Designing a minibinder against archease

The target was archease from Candidatus Naiadarchaeales.

Target sequence: MTPYRPLEDISIADAAFEVIGKDLNEIFRDAALATFSEMVDIFAVGSSETREIKVEGEKLDDLLFKWLEQLIYLKDAEYLWFGKFDVNIQQKGKKYVLEATAYGEKITQDPKKMRTDVKAITRHMLKVEQFTFDDVEKKVRKGWRAIFVLDI

Starting binder sequence: QLRFSSPRQRRILALLAFRIQIDEAAAAGNTEEGKQEVLKLFQKIYPVFKEAGDKEGIEELTSLFDSYEAQ

Folding the sequences together gives this model.
């Protein structure tokens, strides 16, 4: 039987985000920035490493899951932090196709950059939806939002 | 731990409306009418941020407007 570690050493906390933007490209980019902001000071991350990413899905919430899952995978498998993203999402028939470039660097032990680790994107509360709101002139506008929970 | 803020949400939505207005003006070809609609919305948002003491909102709004005018 393996002894348990103290709770402070186990990542049992969740981090939940709402990202609001004018289109899908913006909210998917900003969701990635929020995810990496948990792990690193993204303003301090260089661009010496780049990765091309392509994911697809019929539903936008599944597309967001696959997007963040791929980024977390690359962080774990290739020891990378990302701090900038170019995202393009297109609907092609029944599916959405995301193509992106992530810019970052190899993970370092620099305490000025380091924060906590993100273990996974979860499907808890996961949602991508359009919404309406009134601006200051009472004009009805449409925006996009994503809600997602990270296992940290 | 959810990361929502009601005052922050108001700033985000005001700035979102402004970014949408800029995109609409650009999609229409940056006509004089579109430029005036962008300016008009700026002039409506700015005093809301000022009365609320929202210095971050003022900085972001001004940066967006300056970038729009510089294009």
């Amino acid at each position: 039987m393996t002894p348990y570690r103290p709770l402070e050493d186990i990542s049992i906390a969740d981090a939940a985000f709402e990202v609001i933007g004018k289109d899908l490209n913006e909210i998917f980019r900003d969701a990635a920035l929020a995810t990496f902001s948990e792990m690193v000071d993204i303003f301090a991350v260089g661009s010496s490493e780049t990765r091309e990413i392509k994911v697809e899905g019929e539903k936008l919430d599944d597309l967001l899951f696959k997007w963040l899952e791929q980024l977390i995978y690359l962080k774990d498998a290739e020891y990378l932090w990302f701090g900038k993203f170019d995202v393009n999402i297109q609907q092609k028939g029944k599916k959405y196709v995301l193509e992106a470039t992530a810019y970052g660097e190899k993970i370092t032990q620099d305490p000025k950059k380091m924060r906590t680790d993100v273990k996974a994107i979860t499907r808890h509360m996961l949602k991508v939806e359009q919404f309406t709101f009134d601006d200051v002139e009472k004009k009805v506008r449409k925006g996009w939002r994503a809600i997602f929970v990270l296992d940290i | 731990q959810l990361r929502f803020s009601s005052p922050r949400q108001r700033r985000i939505l005001a700035l979102l409306a402004f970014r949408i207005q800029i995109d609409e003006a650009a999609a229409a070809g940056n006509t004089e009418e579109g430029k005036q609609e962008v300016l008009k919305l700026f002039q409506k948002i700015y005093p809301v941020f000022k009365e609320a003491g929202d210095k971050e909102g003022i900085e972001e709004l001004t940066s967006l407007f300056d970038s729009y005018e510089a294009q």

All structures and binding effects described here were predicted by computer, not measured in a laboratory.

The first design made three swaps in the binder: Q to H at position 1, R to E at position 8 and Q to E at position 21. Strand residue Q1 had a backbone hydrogen bond with target A16, loop residue R8 had no regular partner, and Q21, on the first helix, hydrogen-bonded to target R141. Predicted affinity rose, making this the running best. H1 now engaged target T132, F133 and D134, binder L2 paired with the backbone of target T132, and E21 formed a salt bridge with target R141. Either the new strand pairing or the charge match could have helped.

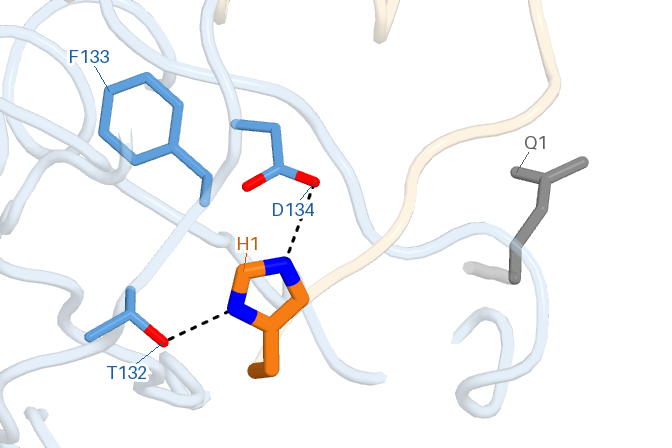
Q to H at position 1, with the old binder overlaid on the new pose, the old side chain gray, the new one orange, and target T132, F133 and D134 blue. The close-ups each come from a single predicted structure, whose polar contacts are dashed; only those that persist from model to model count as bonds in the text.

Next came L to Y at position 13, E to D at position 21 and K to R at position 44. L13 had rested against target F131 and F133, E21 against target R141, and K44 against target E137. The design came out behind in the prediction and was dropped. Y13 also reached target I20, and both charged replacements made salt bridges, but binder H1 lost touch with target T132 and F133. That loss may have outweighed the gains.

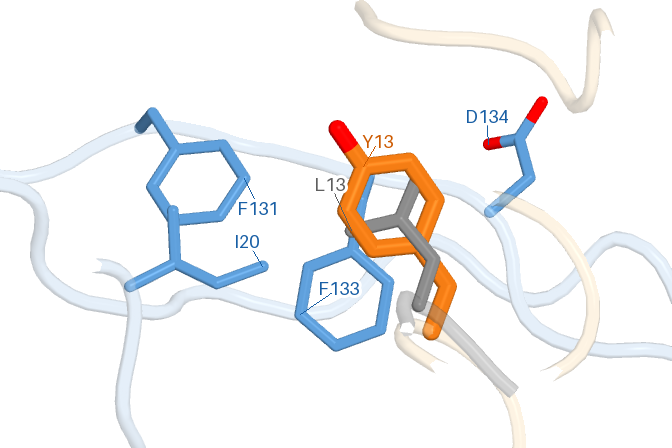
L to Y at position 13, beside target I20, F131 and F133.

Another design paired L to G at position 2 with I to D at position 20. Binder L2 had contacted target F131 and T132, while binder I20 lay against target K22, F133 and R141. Predicted affinity fell sharply, and no reliable binding pose emerged. Glycine may have loosened the strand, while aspartate put a charge where a hydrophobic side chain had covered an aromatic ring.

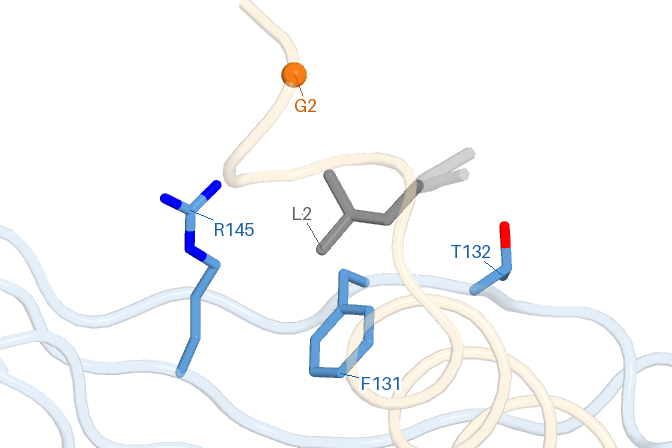
L to G at position 2, overlaid on the earlier pose near target F131 and T132.

A lone swap, K to I at position 44, changed the second-helix residue lying against target E137. It was predicted to destabilize the complex greatly. I44 touched target V136 as well as E137, but binder I20, E24 and L41 lost their contacts with target R141, K139 and E137, respectively. A stiff, branched side chain may have crowded this target loop.

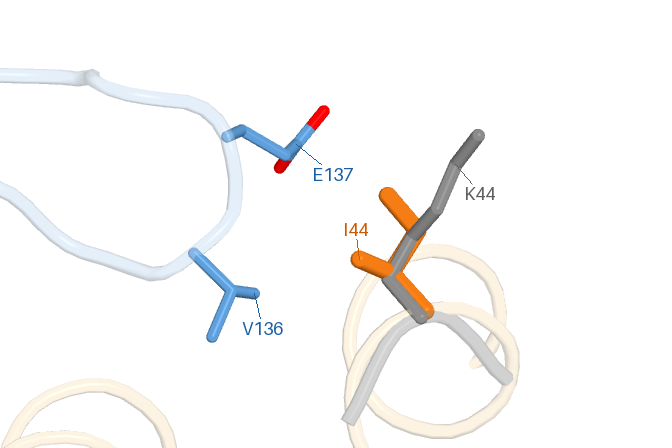
K to I at position 44, beside target V136 and E137.

The next design combined L to R at position 13, A to R at position 17 and E to A at position 60. L13 and A17 had shared target F133, with L13 also on F131, and E60 had touched target M1. It finished far behind in the prediction, without a trustworthy pose. Long, charged arginines probably suited the aromatic patch poorly, though no swap was tested separately.

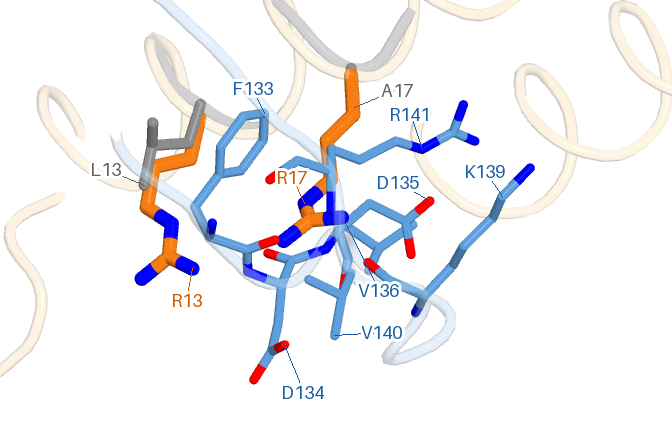
L to R at position 13 and A to R at position 17, overlaid on the earlier pose near target F133, V136 and R141.

L to I at position 13 was then tried with R to K at position 19. L13 had sat on target F131 and F133, and R19 had formed a salt bridge with target E26. Predicted affinity fell. Both replacements kept those partners, while binder H1 lost some of its contacts with target T132, F133 and D134. Side-chain shape may have mattered even with the chemistry conserved.

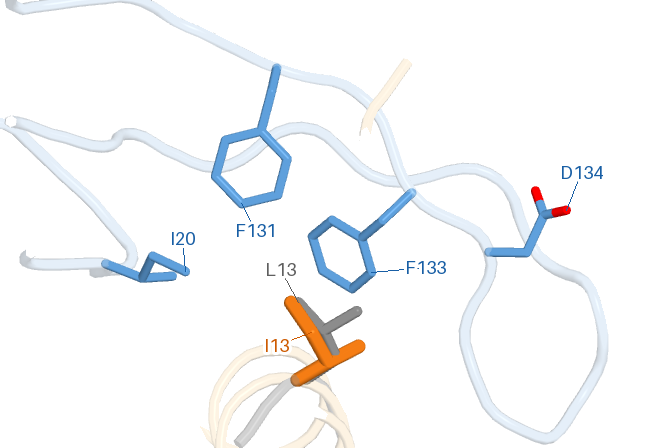
L to I at position 13, beside target F131 and F133.

With the first design still the running best, K to A at position 44 shortened the side chain against target E137. This was predicted to stabilize the complex, and the swap was kept. A44 still touched E137, and binder K40 now formed a salt bridge with that glutamate. A small residue plausibly left room for a better-placed lysine one helical turn away.

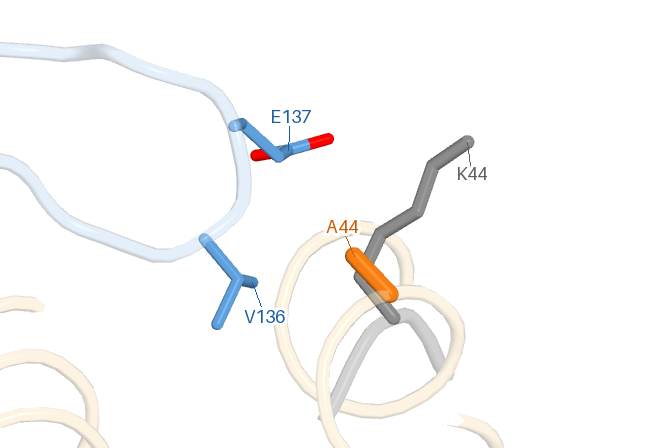
K to A at position 44, beside target V136 and E137.

Q to M at position 9 altered a first-helix residue with no lasting target contact. Predicted affinity was about the same, and the swap was not kept. M9 reached target I20, but binder H1 lost contacts with target T132 and D134, perhaps cancelling the hydrophobic gain.

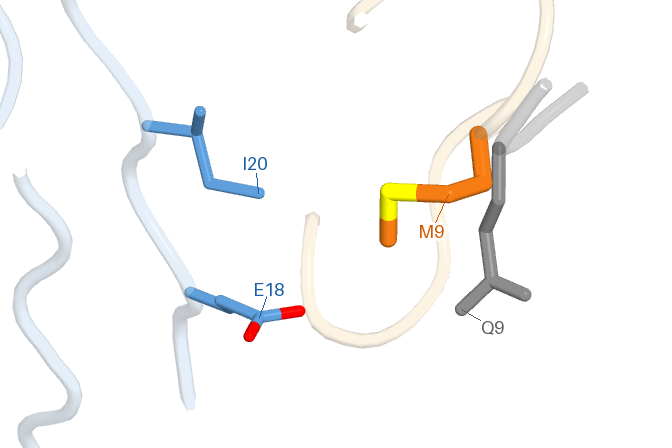
Q to M at position 9, near target E18 and I20.

Three swaps followed: R to S at position 3, L to M at position 13 and L to V at position 41. R3 had no consistent partner at this stage, L13 covered target F131 and F133, and L41 leaned on target E137. The prediction put this design behind. S3 found no partner, M13 added target I20, V41 only grazed target E137 and R141, and binder H1 parted from target T132 and F133. Looser packing at the strand and second helix may have been responsible.

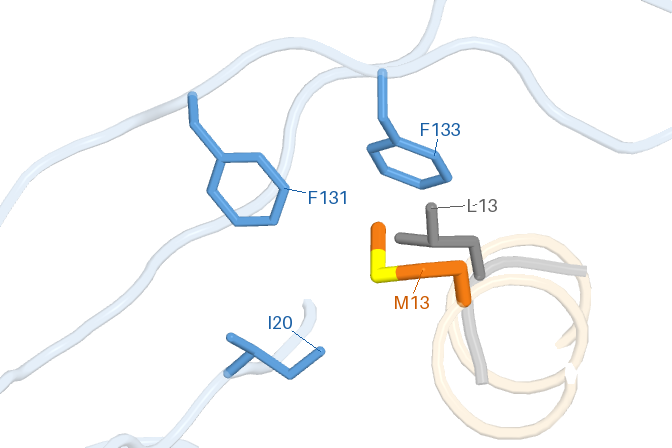
L to M at position 13, beside target I20, F131 and F133.

A to Q at position 17 came together with E to D at position 21. A17 had nestled against target F133, and E21 had paired with target R141. Predicted affinity fell steeply, and the binder could not be placed with confidence. Glutamine may have been too large for alanine's space, with the shorter acid possibly adding to the cost.

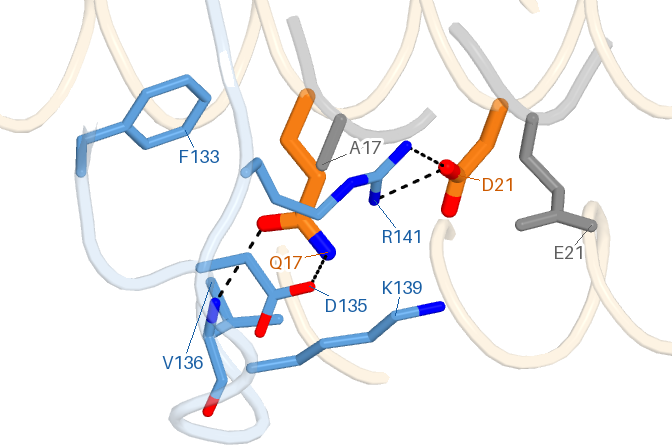
A to Q at position 17 and E to D at position 21, near target F133, K139 and R141.

The following design carried I to L at position 20 and D to E at position 66. Binder I20 had contacted target F133, while D66, on the third helix, had no regular partner. It came out ahead in the prediction and became the running best. The pose shifted, L20 settled against target R141, and E66 stayed free. Leucine may have fitted arginine's long hydrocarbon stem better, but the contacts explained little: binder H1 lost contacts, and binder E37 approached the like-charged target E137.

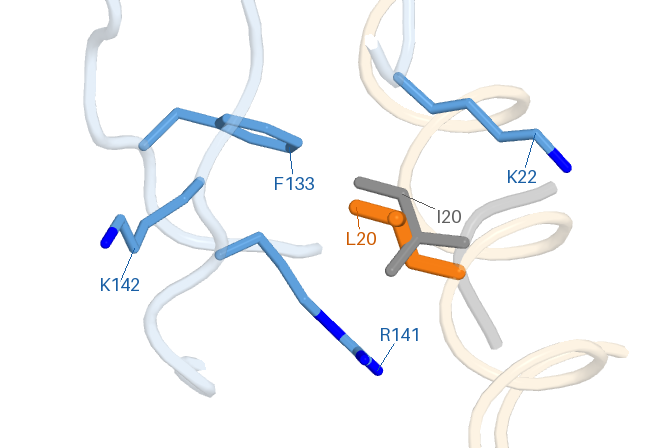
I to L at position 20, among target K22, F133 and R141.

V to D at position 48 replaced a second-helix residue that just brushed target V136. The swap was predicted to destabilize the complex. D48 made no lasting contact, suggesting that a charge was unwelcome at this hydrophobic edge.

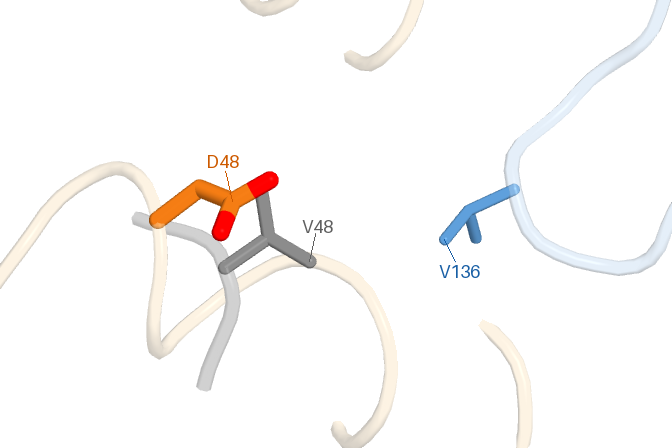
V to D at position 48, near target V136.

On the strand, S to D at position 5 changed a residue in glancing contact with target E18. Predicted affinity held roughly level, and serine stayed. D5 had no steady partner, so the original contact probably contributed little.

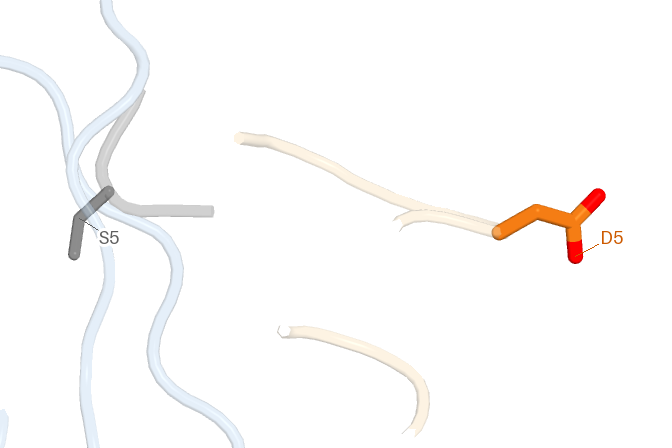
S to D at position 5, with the old binder overlaid on the new pose and no target residue close enough to draw.

Q to M at position 9 was then tried again, this time with Q9 hydrogen-bonded to target E18. The prediction was essentially a tie, leaving the running best unchanged. M9 lay against target I20, apparently trading a polar contact for a hydrophobic one of similar worth.

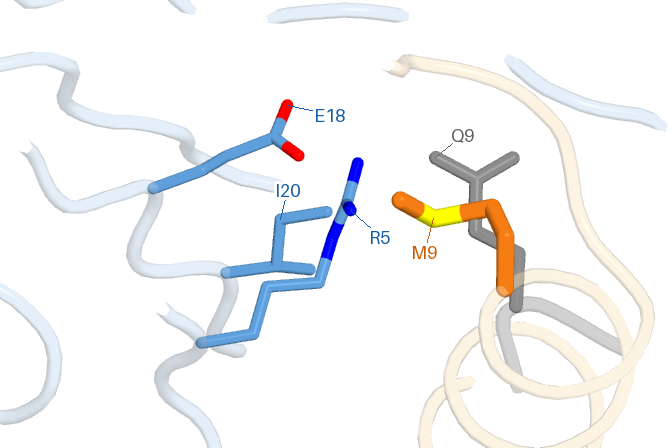
Q to M at position 9, near target R5, E18 and I20.

Another design joined S to M at position 5 with A to K at position 17. S5 had skimmed target E18, and A17 had sat against target F133. The pair was predicted to destabilize the complex severely, and no dependable pose was found. As with arginine and glutamine, excess bulk at position 17 was a likely cause, although each had come with other swaps.

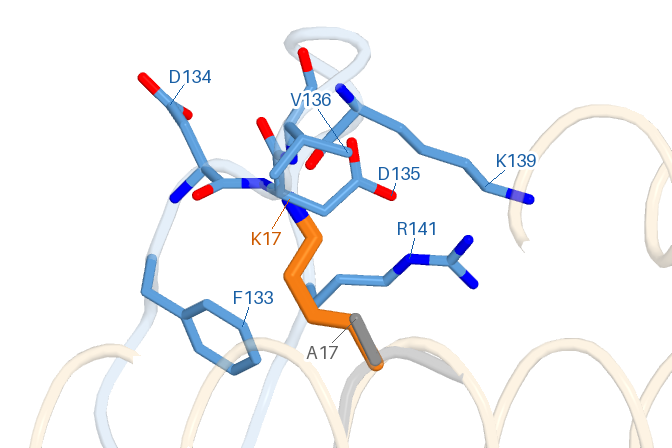
A to K at position 17, overlaid on the earlier pose near target F133, K139 and R141.

S to A at position 67 changed a third-helix residue without a steady target partner. Predicted affinity hardly moved, and the swap was set aside. The pose shifted, but A67 also stayed out of the interface, which probably explained the tolerance.

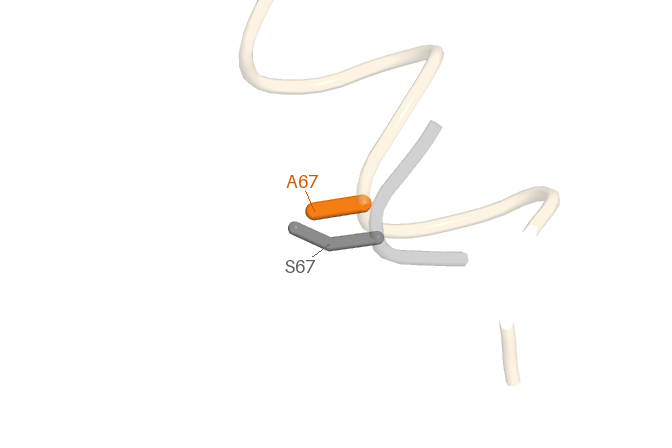
S to A at position 67, with no target residue close enough to draw.

S to T at position 5 was combined with E to Q at position 21. S5 had lightly touched target E18, while E21 held salt bridges with target K139 and R141. The design landed far behind in the prediction. In a shifted pose, T5 had no regular contact and Q21 kept only a hydrogen bond to target R141. The lost charge was the likelier cause, since position 5 had tolerated aspartate, but threonine was not tested alone.

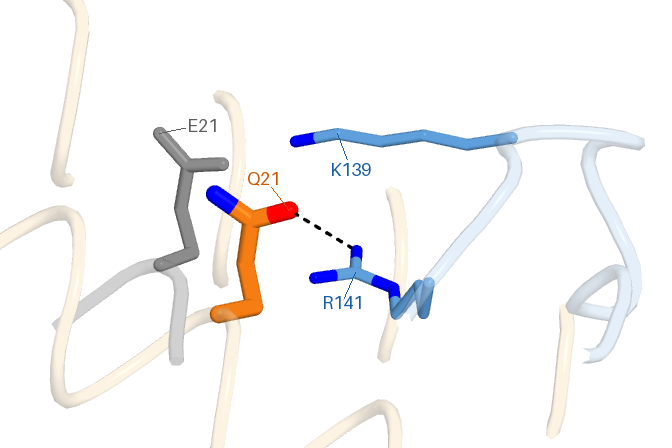
E to Q at position 21, beside target K139 and R141.

The best design overall carried H1, E8, L20, E21, A44 and E66. Its predicted affinity was far above that of the starting binder, and its interface was modelled with confidence.

Final binder sequence: HLRFSSPEQRRILALLAFRLEIDEAAAAGNTEEGKQEVLKLFQAIYPVFKEAGDKEGIEELTSLFESYEAQ

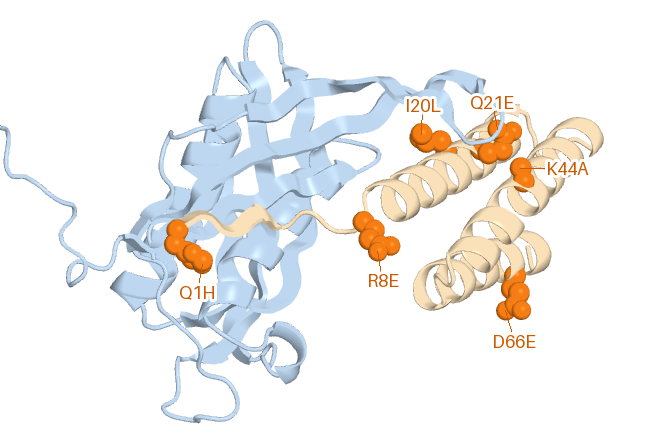
The final complex, with the target pale blue, the binder pale orange and side chains that differ from the start as orange spheres.

Against this target, the predictions favored a first helix with a hydrophobic core flanked by matching charges. Binder I12 covered target I20, while L13, L16 and A17 gathered around target F133, with L13 also on F131, and L20 lay along target R141. Acidic E21 and E24 paired with target K139 and R141, and D23 with target K22. Basic R19 met target E26, and strand residue R3 met target E38 and the backbone of target A16. On the second helix, K40, L41, a small A44 and I45 cradled the target loop at V136 and E137.

The predictions argued against a branched side chain at binder position 44 and an acid at 48. Less certainly, because those swaps came in groups, they favored keeping leucine at 2 and 13, alanine at 17, a hydrophobic residue at 20 and glutamate at 21. Positions 5, 9 and 67 each tolerated a swap, but with no predicted gain.